Interviewer: Which surface of the target does this binder cover?

Designer: It lies along a strand of SecB, a preprotein translocase subunit from Pedobacter, and reaches over neighbouring strands, loops and helices. The structures are model-generated, and every binding effect is predicted from them rather than measured.

Interviewer: The target is: MTQVQPKPVIPEKIFIQSINITNAQVNAVAGQTPESWDKIEYRVATKTQFAKDSNDCKIIISTEFRKKGEAEESVISANFTIEFDFIVTNLDDFRTVQNPDQSEENPIIIIQKDLGLALMSIVYSTARGIIMTRTAGTVLDGIILPVIDPESILE

The starting minibinder, our first parent sequence, is: MFKVYQLKKEEDVKEFHRLWSEGKLEELIKYILENAEKGEYSEEEIDKLDGKIVIKTSDDGDYASIIQYRKIWIN

Do L to F at position 25 and K to I at position 71 improve the binder, or are they a liability?

Designer: They're a large predicted liability. Binder L25 rests against target T96, I110, I111 and Q112; the bulkier F25 loses I111, while binder I71 leans on target R43. Either change could be responsible, and neither stays.

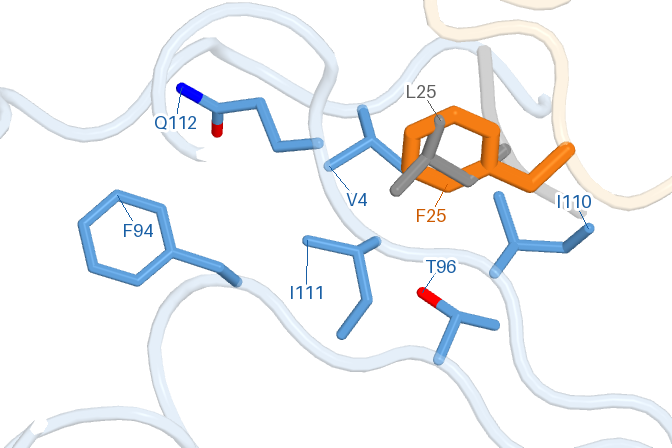
L to F at position 25 near target T96 and I110, with the old side chain gray, the new orange and target residues blue. Here and below, any dashes link polar atoms that lie close in one sampled model; the discussion ignores those that don't recur across predictions.

Interviewer: Does combining K to L at position 3, S to G at 21, K to W at 24 and N to E at 75 sacrifice binding strength?

Designer: Yes, predicted strength falls, so the parent sequence stands. Binder W24 reaches the target's N-terminus, but G21 lacks serine's hydrogen bond to target K113, and binder residue 75 leaves target Y42.

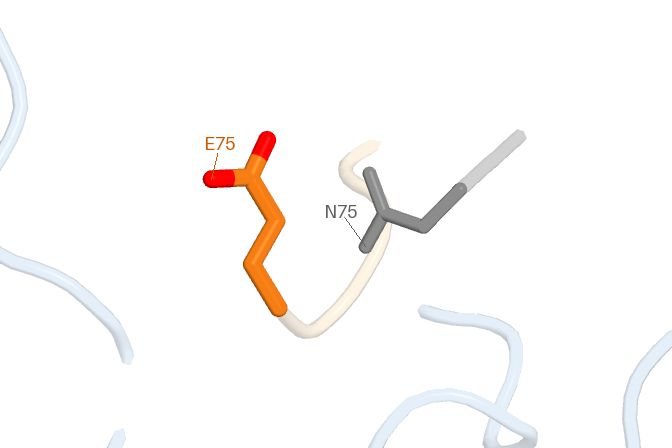
N to E at position 75, with no target residue close enough to draw.

Interviewer: Can you tell me whether I to W at position 29, S to H at 58, A to W at 64 and I to L at 67 damage the interface?

Designer: Yes, predicted binding suffers badly, and they're dropped. No reliable bound arrangement emerges. Binder I29 nestles among target T96, Q98, I108 and I110, where tryptophan may not fit, but that is a guess.

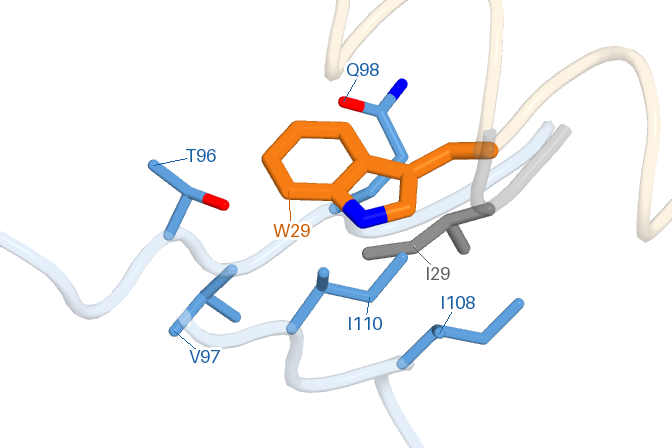
I to W at position 29, beside target I108 and I110.

Interviewer: Sort this step as stronger, weaker or unchanged: W to Y at position 20, T to S at 57, A to I at 64 and K to N at 71.

Designer: Much weaker in prediction, so it's discarded. Binder Y20 retains the hydrogen bond to target I111's backbone but loses L154, binder S57 loses target I108, and the whole binder shifts.

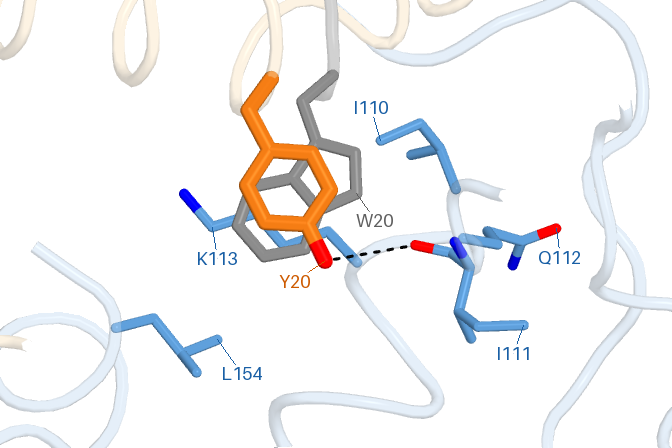
W to Y at position 20, near target I111, K113 and L154.

Interviewer: Are E to Y at position 26 and I to S at 72 an improvement or a liability?

Designer: Neither; they're predicted neutral and aren't adopted. Binder Y26 settles against target Q98, while binder residue 72 only grazes the target either way.

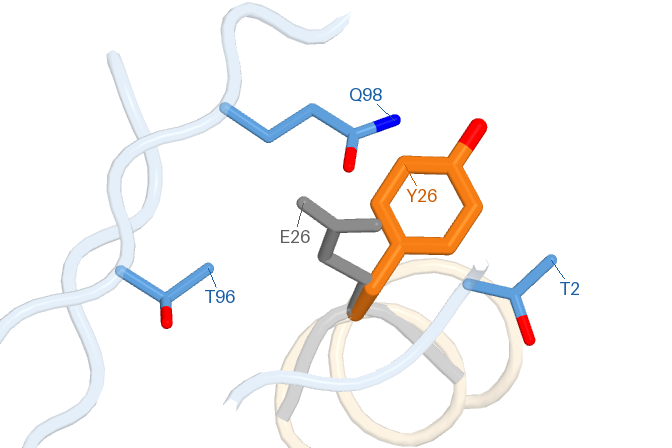
E to Y at position 26, near target T96 and Q98.

Interviewer: Do A to S at position 64 and Q to H at 68 sacrifice strength?

Designer: No, predicted strength improves, giving a new parent sequence. Where alanine only brushes the target, binder S64 pairs backbones with target F50 and touches P107. Binder H68 keeps glutamine's contact with target K47. Better strand seating may explain it, though neither change is isolated.

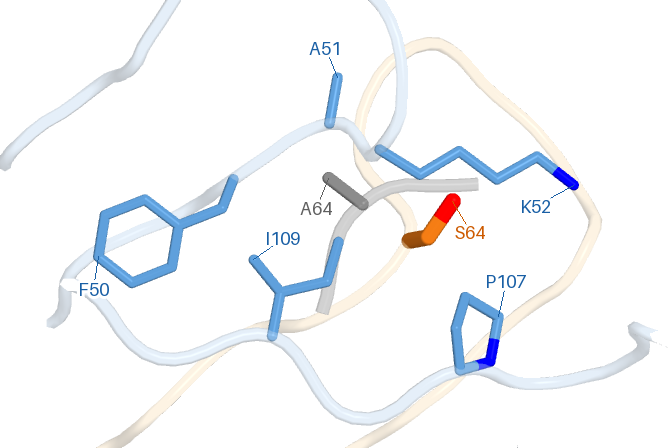
A to S at position 64, near target F50 and P107.

Interviewer: Is the interface damaged by Y to F at position 5, D to Y at 59, S to I at 64 and I to F at 74?

Designer: Yes, modelled binding suffers greatly, so none is kept. Binder residues 59, 64 and 74 lose hydrogen bonds to the backbones of target N106, F50 and Y42 respectively, suggesting a loosened strand edge.

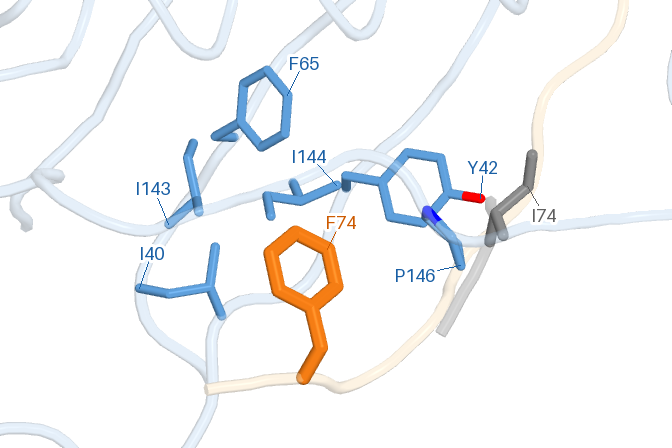
I to F at position 74, near target Y42 and P146.

Interviewer: Stronger, weaker or unchanged: F to H at position 16, L to V at 25, D to E at 62 and Y to I at 63?

Designer: Far weaker, as computed; the parent sequence stays. Binder V25 no longer reaches target I111 or Q112, and binder I63 retains only target Q49 from tyrosine's broad footprint. Which loss matters, if either, is unresolved.

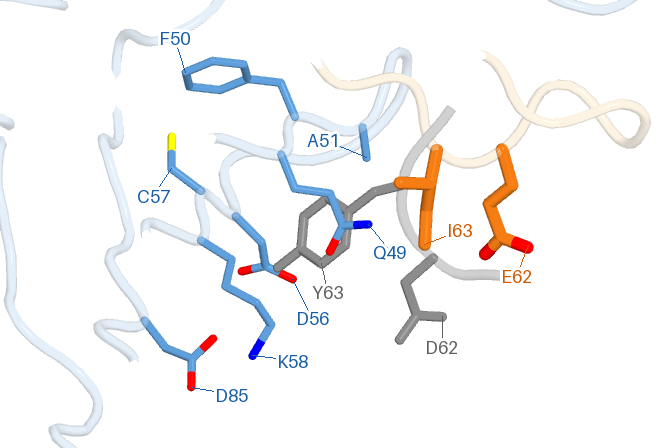
Y to I at position 63 and D to E at 62, near target Q49, F50 and A51.

Interviewer: Do F to L at position 16, L to D at 25, L to E at 33 and S to K at 58 help or hinder?

Designer: They hinder predicted binding severely and are dropped. Binder D25 hydrogen-bonds to target T96 but loses I111 and Q112, and binder E33 loses target I108. Negative charges may be costly beside this greasy patch.

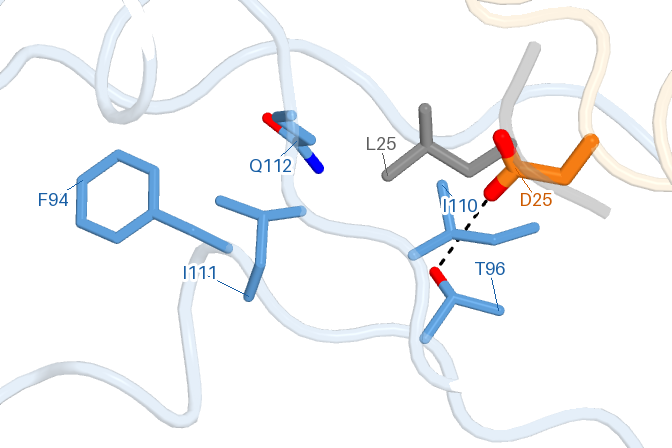
L to D at position 25, near target T96 and I110.

Interviewer: Is strength sacrificed with T to I at position 57 and I to L at 74?

Designer: Yes, predicted strength drops, so neither stays. Binder I57 keeps threonine's neighbours, but nearby D59 loses its hydrogen bond to target N106. Binder L74 holds target Y42 while releasing V44 and I148.

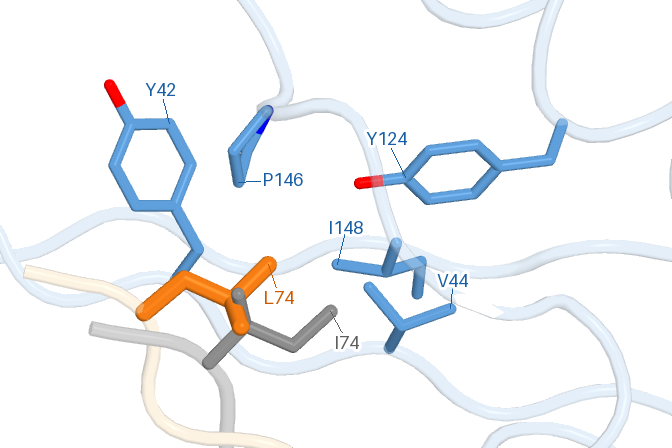
I to L at position 74, near target Y42, V44 and I148.

Interviewer: Would Y to T at position 63 with I to L at 74 damage the interface?

Designer: No, binding is expected to hold, though the parent sequence remains. Binder T63 gives up nearly all of tyrosine's contacts, and L74 again loses target V44 and I148, so those contacts look dispensable here.

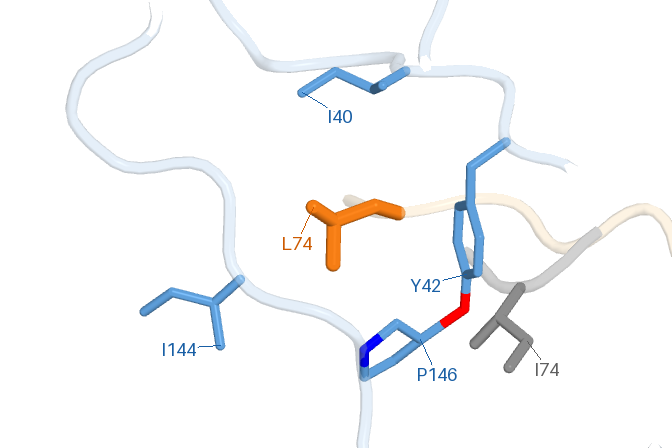
I to L at position 74, near target I40, Y42 and P146.

Interviewer: Which bin takes T to I at position 57 with Y to T at 63: stronger, weaker or unchanged?

Designer: Weaker, by prediction, and it's set aside. Binder T63 makes little contact, and D59 again loses its bond to target N106. Both changes paired with I57 are neutral together, which points to isoleucine, perhaps unsettling the adjacent binder loop.

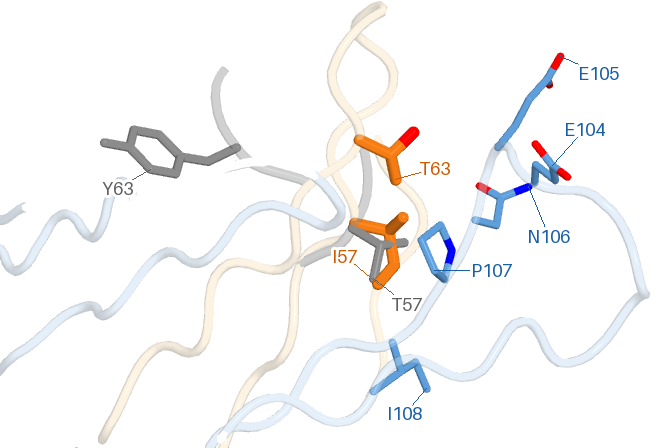
Y to T at position 63 and T to I at 57, with target N106, P107 and I108.

Interviewer: Are L to N at position 25, D to E at 59, Y to T at 63 and R to P at 70 a gain or a liability?

Designer: A predicted gain, and this becomes the parent sequence. Binder N25 and T63 touch less than their predecessors, and P70 trades target E155 for A45. However, binder E43 forms a salt bridge with target K47, and binder D62 pairs backbones with target K52. Like charges also separate: binder residue 59 from target E105, and binder K71 from target R43. The benefit may be collective.

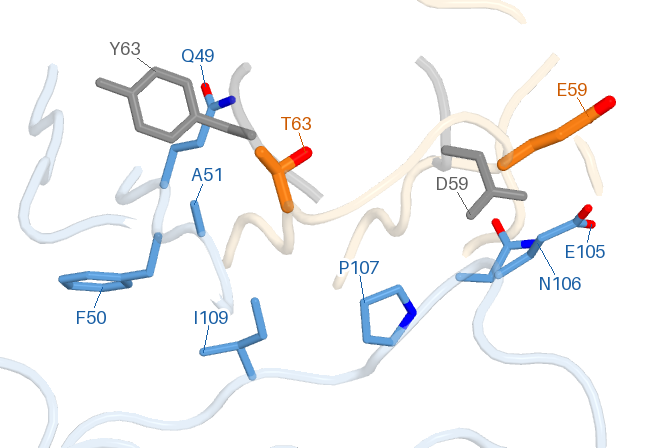
Y to T at position 63 and D to E at 59, with target Q49, A51, E105 and N106.

Interviewer: Do S to T at position 21 and E to D at 26 cost any strength?

Designer: No, predicted strength is preserved, but they aren't carried forward. Binder T21, still bearing a hydroxyl, keeps the bond to target K113. Binder D26 gains hydrogen bonding to target Q98 without evident benefit.

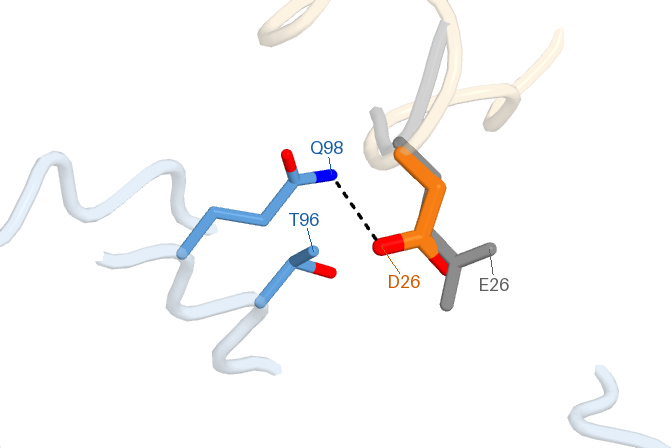
E to D at position 26, beside target T96 and Q98.

Interviewer: Can you say whether H to W at position 17, G to A at 23, E to L at 26 and I to L at 29 harm the interface?

Designer: Yes, predicted binding suffers, so they're dropped. Binder W17, A23 and L29 all touch more of the target, so their contacts don't explain it. Elsewhere, binder D62 loses a salt bridge to target K52, which may contribute.

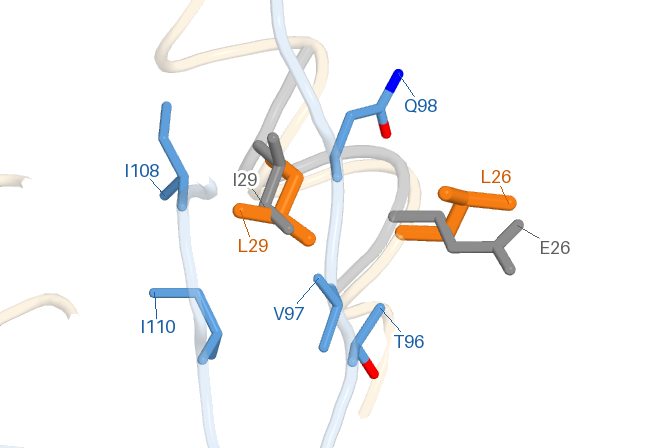
I to L at position 29 and E to L at 26, near target T96, V97 and Q98.

Interviewer: Sort N to L at position 25, E to D at 59, T to I at 63 and S to A at 64: stronger, weaker or unchanged?

Designer: Weaker, as modelled, so the parent sequence holds. Binder L25 regains target I111 and Q112. Binder A64 still pairs with target F50 but loses I108 and the hydrogen bond to I109, plausibly for want of a hydroxyl. The salt bridge to target K47 also goes.

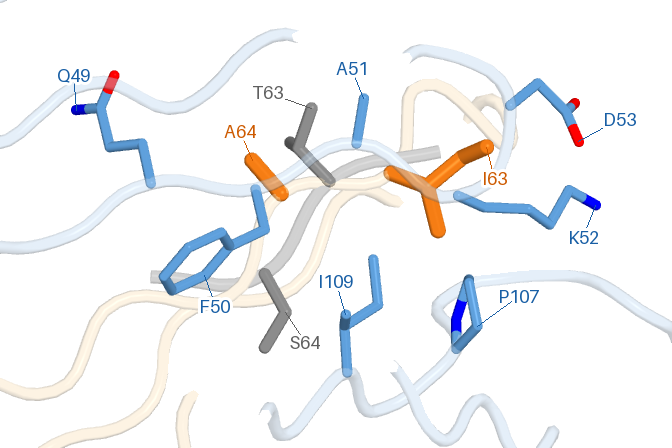
S to A at position 64 and T to I at 63, near target F50 and I109.

Interviewer: Which design comes out best overall?

Designer: The one carrying binder N25, E59, T63, S64, H68 and P70. It is predicted to bind better than the start, with a confidently modelled interface: MFKVYQLKKEEDVKEFHRLWSEGKNEELIKYILENAEKGEYSEEEIDKLDGKIVIKTSEDGDTSSIIHYPKIWIN

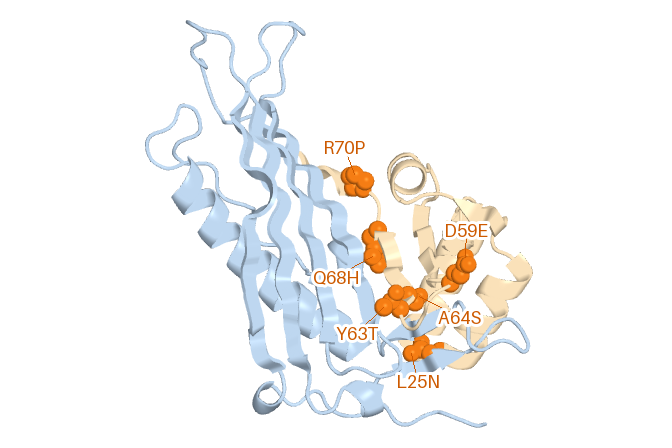
The final complex, target pale blue and binder pale orange, with side chains that differ from the start as orange spheres.

Interviewer: What does this target want from a binder?

Designer: The predictions favor backbone pairing along target I40 to K52, supplied by binder residues 62 to 75, with a small hydroxyl side chain at 64. Acidic binder residues at 43 and 62 complement target K47 and K52. Binder Y5, I29 and L33 give hydrophobic cover around target I108 and I110, aromatic W20 meets target I111, K113 and L154, and a hydroxyl at binder position 21 engages target K113.

Beside target N106, the predictions favor threonine over isoleucine at binder position 57. They lean against bulk at binder position 64, tryptophan at 29, and acids at 25 and 33, although those warnings all come from combined changes. Extra contact alone does not reliably improve predicted binding.